# A nanobody against bacterial ribosomal protein uL6

The starting design was a 124-residue nanobody modelled against uL6, a protein of the large subunit of the bacterial ribosome. All structures and binding outcomes described here were computational predictions, and none was measured in the laboratory.

Target sequence: MSRIGKKPVVVPKGVTVTIDGSTVTVKGPKGTLTRTFDPRIKISLIEDQIIVERTSEEKEVRALHGTTRALIQNMVTGVSEGFSVTLKIRGVGYRAELKGKDLQMSLGFSHPVVIQSIEGIQFQVPSADTVVVSGIDKQLVTQVAANIRRYRIPDAYKGKGIWYEGEQRPLKPGKAVGKGK

Starting design: EVQLVESGGGLVKPGGSLRLSCAASGFIFILFTMAWFRQAPGKEREFVSAITSGGSTHYADSVKGRFTISRDNAKNSLYLQMNSLRAEDTAVYYCAAKFLVVGPLGHLPLYLYWGQGTLVTVSS

Structure prediction before any mutation:
């Protein structure tokens, strides 16, 4: 019985894994990712499974064990299926469009906000109120989406701003129209 | 959760030197242009210097030749070496991070993340 604290990572067909010490490279239909992990976590490939094992029972190493397994799973999923985050823009006059590969947004500032594309990230604007951020690196996709949303975090009263798709956030009731405070 | 924490401010005589540091966490540091801004009492926050992820440096005219910006991507740290300090350099200095947005380096709304600031006083 091994000291696996988490279930092995299954490698789907079409994904190739190379492990060199603490450095893991995964190659799949959507691209290639490489990452070096803490050497206190042992990583090996047995058939179609990546086995992630801790070398001690120390609290810090147990935390690293779970994190390492999760990150490897994200790498495998990213190169096979990819990741995307969909953002929804609410508000009169707020809109998005593509400017070449760049994302341009009108968000009520004196100038539009233009987000430069980078390697590994694709922007899609299926409608003026919808932005899709996609790529194979989950951390990168997630951070790009979060930074875009931060330009206009939803207003607490009317919900004007940039929402994650499916985000549910109670809005505060508007102030009563009246004089009897 | 993003944090930018400045340090290294203090009291210094005119002509002296000071080195500011900014420790960053919670974001992919190498994807950001890092910058220093400053705000003197009663004045608007103004651009001091920026360094892109590729290492290109930019300076406001008032500090060019006296200040040197640098970054250490391995330590997620930003630095400002300030030499030949003058009374007009007295201000709160802020670390700031700009993500991928096209525009002038001094345009404050382009910077998503800001530190709390460190006070530099240049006085006899």
């Amino acid at each position: 019985m091994s000291r696996i604290g988490k279930k092995p990572v299954v490698v789907p067909k079409g994904v190739t894994v190379t492990i060199d010490g603490s450095t893991v490279t995964v190659k799949g239909p959507k691209g290639t990712l490489t990452r070096t992990f803490d050497p206190r976590i042992k990583i090996s490939l047995i058939e179609d499974q990546i086995i992630v094992e801790r070398t001690s029972e120390e609290k810090e190493v147990r935390a690293l064990h779970g994190t390492t397994r999760a990150l490897i799973q994200n790498m495998v999923t990213g190169v096979s299926e990819g990741f995307s985050v969909t953002l929804k823009i609410r508000g009169v006059g707020y809109r998005a469009e593509l400017k070449g590969k760049d994302l341009q947004m009108s968000l009520g500032f004196s100038h539009p906000v233009v987000i430069q594309s980078i390697e590994g990230i694709q922007f899609q604007v299926p409608s003026a109120d919808t932005v899709v951020v996609s790529g194979i690196d989950k951390q990168l996709v997630t951070q790009v989406a979060a930074n875009i949303r931060r330009y206009r975090i939803p207003d607490a009263y009317k919900g004007k701003g940039i929402w994650y798709e499916g985000e549910q956030r109670p809005l505060k009731p508007g102030k009563a129209v009246g004089k009897g405070k | 959760e993003v944090q930018l924490v400045e340090s290294g401010g203090g009291l210094v005589k005119p002509g002296g030197s000071l080195r500011l540091s900014c420790a960053a966490s919670g974001f992919i540091f190498i994807l950001f242009t890092m910058a220093w801004f400053r705000q003197a009492p009663g004045k608007e926050r103004e651009f001091v210097s920026a360094i892109t992820s590729g290492g290109s440096t930019h300076y406001a005219d008032s500090v060019k030749g006296r200040f040197t910006i640098s970054r250490d991507n391995a330590k997620n740290s930003l630095y400002l070496q300030m030499n030949s300090l003058r009374a007009e350099d007295t201000a709160v200095y802020y670390c700031a991070a700009k993500f991928l947005v096209v525009g002038p380096l001094g345009h404050l709304p382009l910077y998503l993340y800001w530190g709390q600031g460190t006070l530099v006083t240049v006085s006899s």

Residues are numbered sequentially along each chain, without an antibody numbering scheme. The binder sat across a helical face of the target and an adjacent strand, making most of its contacts through CDR3. Its Leu100 and Val102 formed backbone hydrogen bonds with target Gln116 and Val114, respectively, while its Val101 lay against target Val113 and Tyr151.

On the helical face, binder Phe99 met target Val144 and Asn147, and binder Leu112 rested on target Asn147, Arg150 and Tyr151. The backbone of binder Leu110 hydrogen-bonded to target Tyr151, and binder Tyr113 bonded to target Asn147. From CDR1, Ile28 covered target Gln139, Leu140 and Gln143, with binder Leu31 also touching Leu140. Each round made one or two swaps in the best design so far, called the template.

1. As a result of F99V+L112V, much of the predicted affinity toward the target was lost. Binder Phe99 and Leu112 had together covered the target helix from Val144 to Tyr151, and with valines in their place the binder could not be placed reliably. The shorter side chains probably failed to reach that surface, although their separate effects could not be told apart. The template was kept.

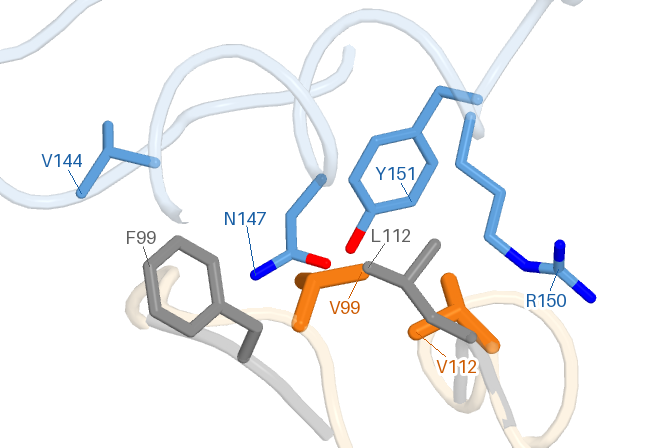
F99V+L112V laid onto the template's pose, with old side chains in gray, new ones in orange, and target Val144, Asn147, Arg150 and Tyr151 in blue. In every panel, a dashed line is a polar contact in that particular model; only those that persist from model to model count as bonds in the text.

2. The L31I variant looked, in the prediction, like neither a better nor a worse binder than the template. Leucine had touched target Leu140, whereas isoleucine touched target Ile118. One hydrophobic contact seemed to have been traded for another of similar worth, and the swap was not retained.

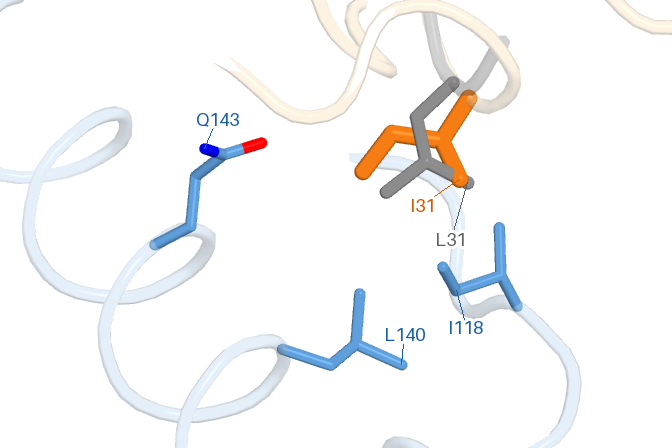
L31I beside target Ile118, Leu140 and Gln143.

3. With I28V, the binder was expected to bind less tightly. Valine kept the contacts with target Gln139 and Gln143 and the backbone hydrogen bond to the latter, but it no longer reached target Leu140. Isoleucine's extra carbon had apparently supplied useful hydrophobic contact, and Ile28 stayed in the template.

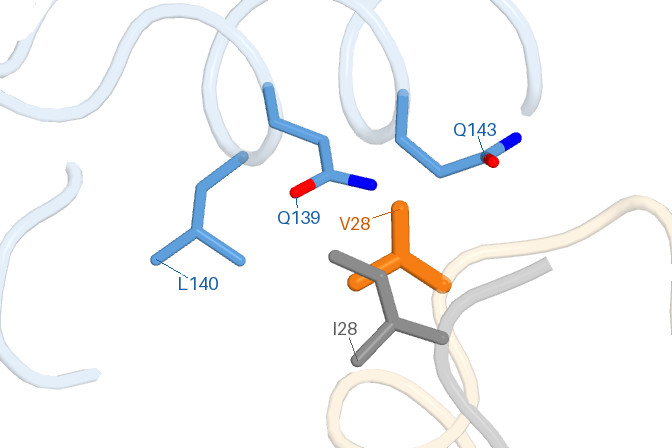
I28V with target Gln139, Leu140 and Gln143.

4. For F99L+L100Y, the prediction was weakened binding relative to the template. Binder Leu99 retained target Asn147 but exchanged Val144 for Ile115. Binder Tyr100 lay against target Gln116, without the backbone hydrogen bond to it or the contacts with target Ile115 and Ile118 that leucine had made. A new contact between binder Pro104 and target His111 evidently did not compensate. Either swap could have been responsible, and both were dropped.

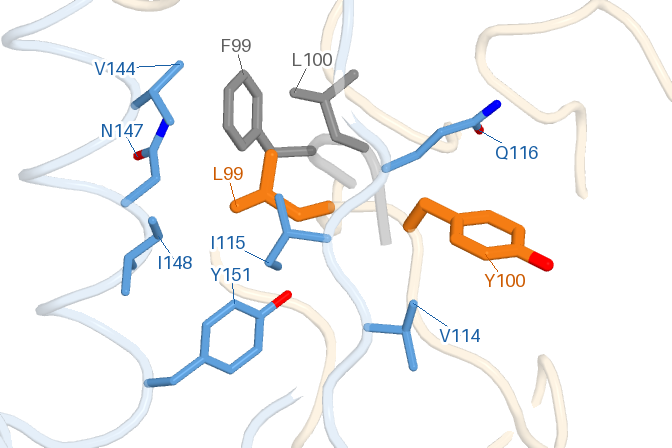
F99L+L100Y among target Val114, Ile115, Gln116, Val144, Asn147, Ile148 and Tyr151.

5. The next round considered I28D+F32T, which sharply lowered the predicted affinity. Binder Ile28 had rested partly on target Leu140, while binder Phe32 had only grazed target Gln143 and Asn147. The variant had no dependable pose. A carboxylate beside a leucine could have been costly to strip of water, and removing the aromatic ring could have unsettled CDR1. Neither swap was kept.

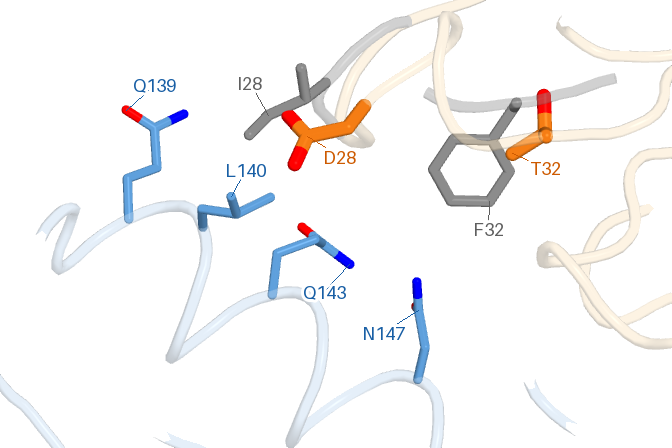
I28D+F32T near target Gln139, Leu140, Gln143 and Asn147.

6. The F32Y+L105R variant was compared with the template, and its predicted binding was judged far worse. Binder Phe32 had been at the margin of the interface and binder Leu105 had made no lasting contact, yet the variant found no reliable position on the target. The contacts did not explain this loss, and the template stood.

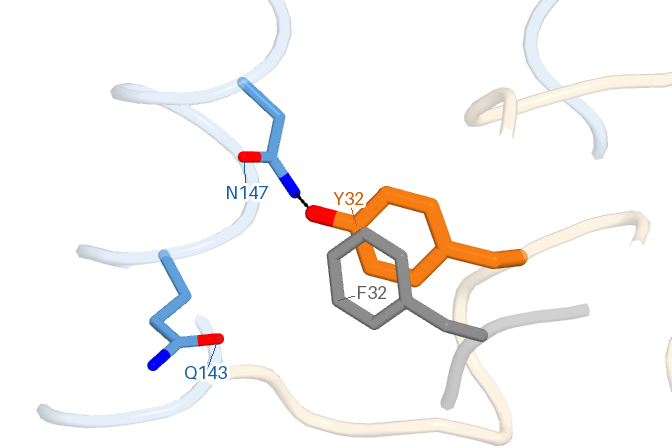
F32Y beside target Gln143 and Asn147.

7. As a result of V102I+P109E, predicted affinity was gained. Binder Ile102 did what valine had done, pairing with the backbone of target Val114 and touching Val114 and Gln116. Binder Pro109 had only brushed target Tyr151, but glutamate reached a target loop, lying against Phe109 and hydrogen-bonding to Ser110, including its backbone, and to His111. Binder Leu110 also came against that histidine. A carboxylate suits such a cluster of hydrogen-bond donors, although this round did not separate the swaps. Both entered the template.

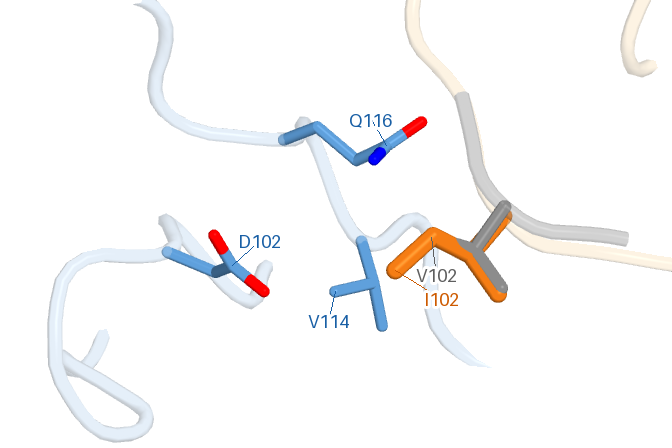
V102I with target Asp102, Val114 and Gln116.

8. The F99N+L112Q variant looked like a far worse binder than the new template in the prediction. In that template, binder Phe99 lay against target Ile115, Val144 and Asn147, and binder Leu112 against target Asn147, Arg150 and Tyr151. No trustworthy pose emerged with the two amides, which were probably poor substitutes for so much nonpolar surface. The pair was discarded.

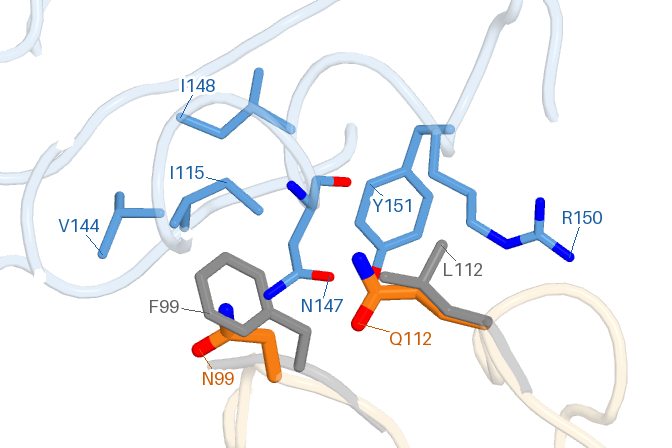
F99N+L112Q laid onto the template's pose, with target Ile115, Val144, Asn147, Ile148, Arg150 and Tyr151.

9. With L110I+L112D, the binder was expected to bind much less tightly. Binder Leu110 had touched target His111 and bonded through its backbone to target Tyr151, on which binder Leu112 also rested. The variant's placement was uncertain. Branching near the backbone at 110 may have disturbed the loop, while a short, charged side chain at 112 may have left the helix poorly covered. The template was unchanged.

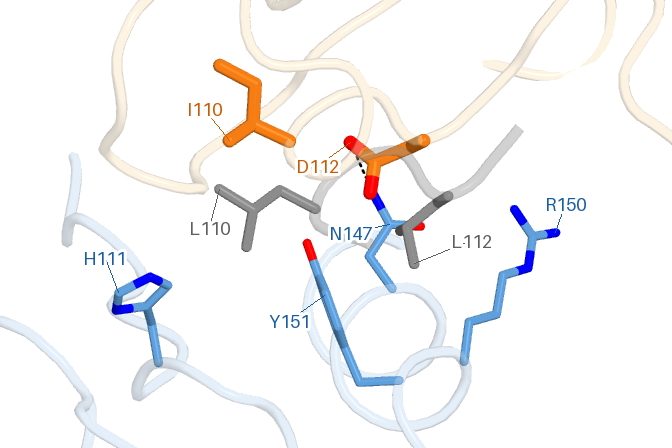
L110I+L112D near target His111, Asn147, Arg150 and Tyr151.

10. For E109G, the prediction was weaker binding than the template's. Glycine made no persistent contact, giving up target Phe109 and the hydrogen bonds to target Ser110 and His111. Binder His107 and Leu110 also lost their hold on His111. This single swap suggested that glutamate both engaged the target loop and helped position its neighbours, so it was retained.

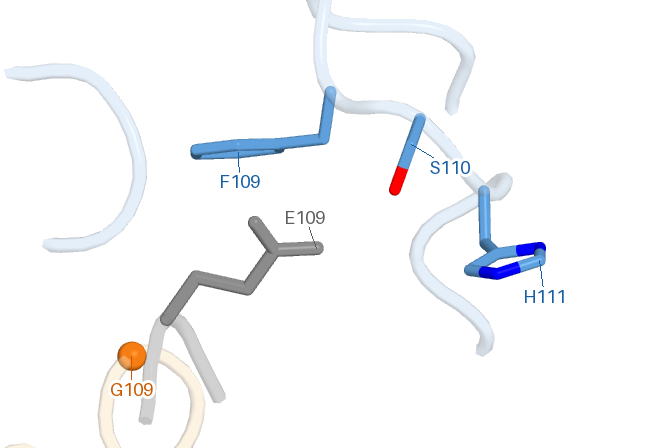
E109G beside target Phe109, Ser110 and His111.

11. Considered alone, L112D lowered the predicted affinity. Aspartate made a backbone hydrogen bond to target Arg150, but formed no salt bridge and lost leucine's packing against the helix. Elsewhere, binder Phe99 and Glu109 lost hydrogen bonds to target Tyr151 and Ser110, respectively, and binder Val101 left target Val113. Covering this site seemed to matter more than complementing the arginine's charge, and the swap was rejected. The loss was smaller than in round 9, implying that L110I had added to the damage there.

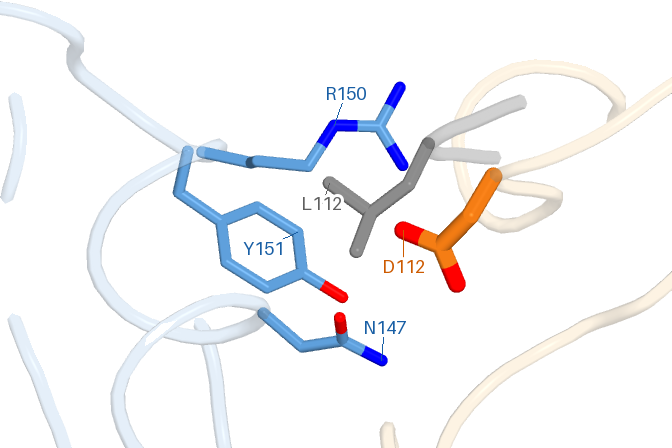
L112D with target Asn147, Arg150 and Tyr151.

12. The I102L+E109L variant was set against the template, and its computed binding was judged worse. Binder Leu102 preserved isoleucine's contacts, while binder Leu109 still touched target Phe109 but made none of glutamate's hydrogen bonds. Binder Val101 gained target Ile115, but binder Leu31 and Leu110 parted from target Leu140 and His111, respectively. Loss of the polar contacts was the likelier cause, in keeping with round 10, though I102L could have contributed. Neither swap was carried forward.

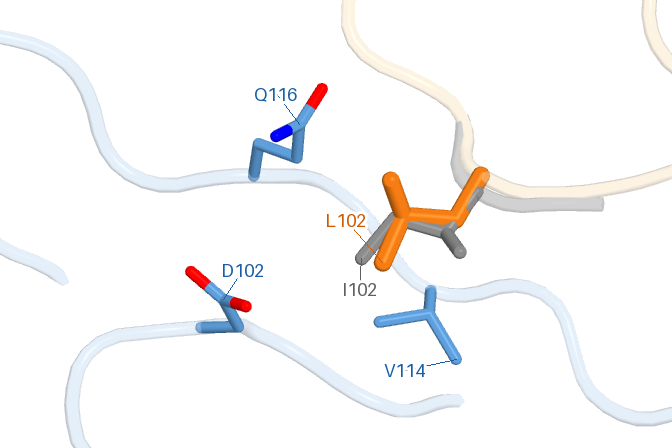
I102L beside target Asp102, Val114 and Gln116.

13. As a result of P104G, the binder gained predicted affinity. Neither proline nor glycine held a consistent contact with the target, so the contacts offered no explanation. Glycine allows backbone angles that proline forbids and may have eased CDR3 into its bound shape. The swap joined the template.

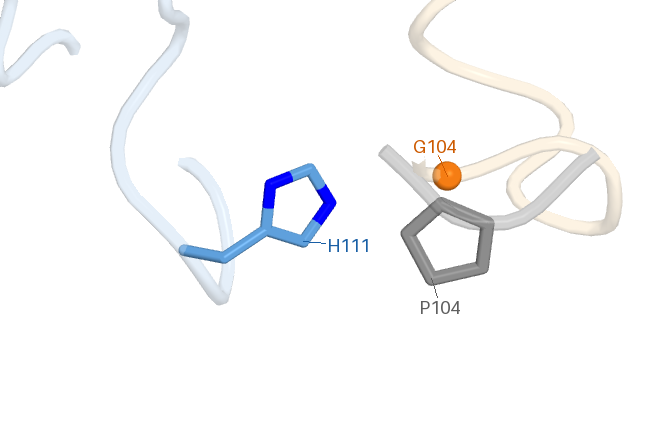
P104G shown with target His111.

14. The K98I+L110E variant looked, as modelled, like a far worse binder than the template. Binder Lys98 had only skimmed target Tyr151, whereas binder Leu110 had engaged both target His111 and Tyr151. The variant could not be positioned with confidence. Replacing leucine with a charged group may have disrupted that junction, but an effect of K98I on the loop's base was also possible. Both were dropped.

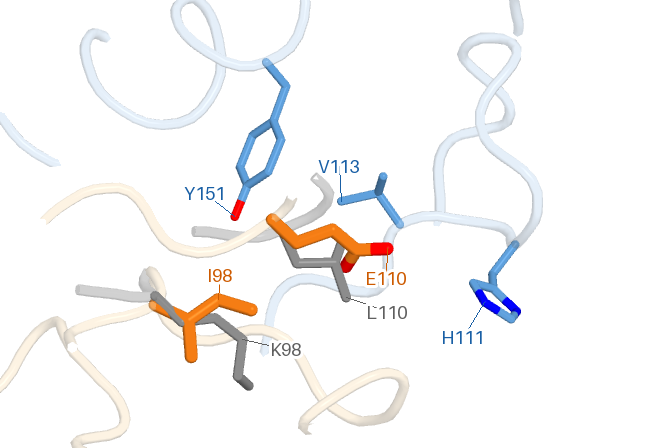
K98I+L110E near target His111, Val113 and Tyr151.

15. With F99S, the binder was expected to bind far less tightly. Serine still touched target Asn147 and Tyr151 but lost Ile115 and Val144, and binder Tyr113 lost its hydrogen bond to target Asn147. New contacts from binder Leu31 to target Gln143 and Val144 did not make up the difference. The isolated swap pointed to Phe99 as a hydrophobic anchor spanning strand and helix, consistent with rounds 1, 4 and 8. Phenylalanine stayed.

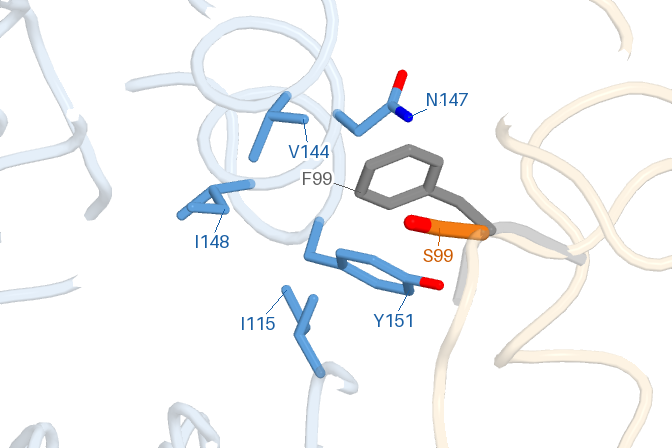
F99S among target Ile115, Val144, Asn147, Ile148 and Tyr151.

16. The next round considered I28M+L112H, which raised the predicted affinity. In this template binder Ile28 touched only target Gln139 and Gln143, and the longer methionine restored the contact with Leu140. Binder His112 covered the same target residues as leucine and added a hydrogen bond to the backbone of Asn147. Binder Leu31 gained target Val144 and binder Phe99 gained target Ile148, although binder Tyr113 lost its bond to target Asn147. Methionine's reach, histidine's flat polar ring, or both could have helped, and the pair was adopted.

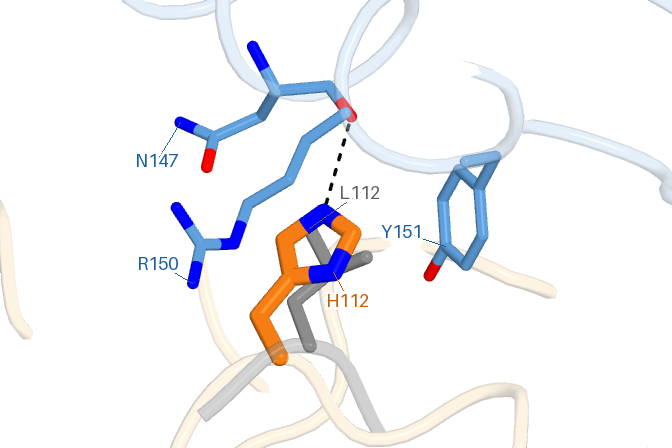
L112H with target Asn147, Arg150 and Tyr151.

The best design carried I28M+V102I+P104G+P109E+L112H. It was predicted to bind far better than the starting design, and its interface was modelled with confidence.

Final design: EVQLVESGGGLVKPGGSLRLSCAASGFMFILFTMAWFRQAPGKEREFVSAITSGGSTHYADSVKGRFTISRDNAKNSLYLQMNSLRAEDTAVYYCAAKFLVIGGLGHLELYHYWGQGTLVTVSS

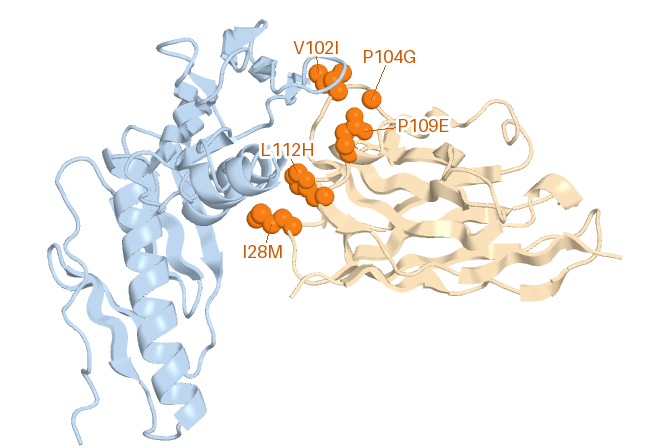
The final complex, with the target in pale blue, the binder in pale orange and the side chains that differ from the start as orange spheres.

The predictions favored a binder that bridged the target's strand and helix with hydrophobic side chains. Binder Phe99 was central, finally contacting target Ile115, Val144, Asn147, Ile148 and Tyr151, and every variant that replaced it fared worse. Beside it, aliphatic residues at binder positions 100 to 102 followed the strand, with backbone hydrogen bonds to target Val114 and Gln116. Along the helix, the favored designs had a nonpolar side chain longer than valine at binder position 28, and leucine or histidine at 112.

Near the target loop, the predictions favored glutamate at binder position 109, leucine at 110 and glycine at 104. Glutamate's hydrogen bonds were not a fixed feature: in the final model it only lay against target Phe109, while binder His107 bonded to target His111. The clearest things to avoid in the binder were a small polar residue at 99, valine at 28, glycine at 109 and aspartate at 112, despite the nearby target arginine. Swaps at binder positions 32, 98, 100, 105 and 110 appeared only in losing pairs, which argued for caution there without establishing what each would cost alone.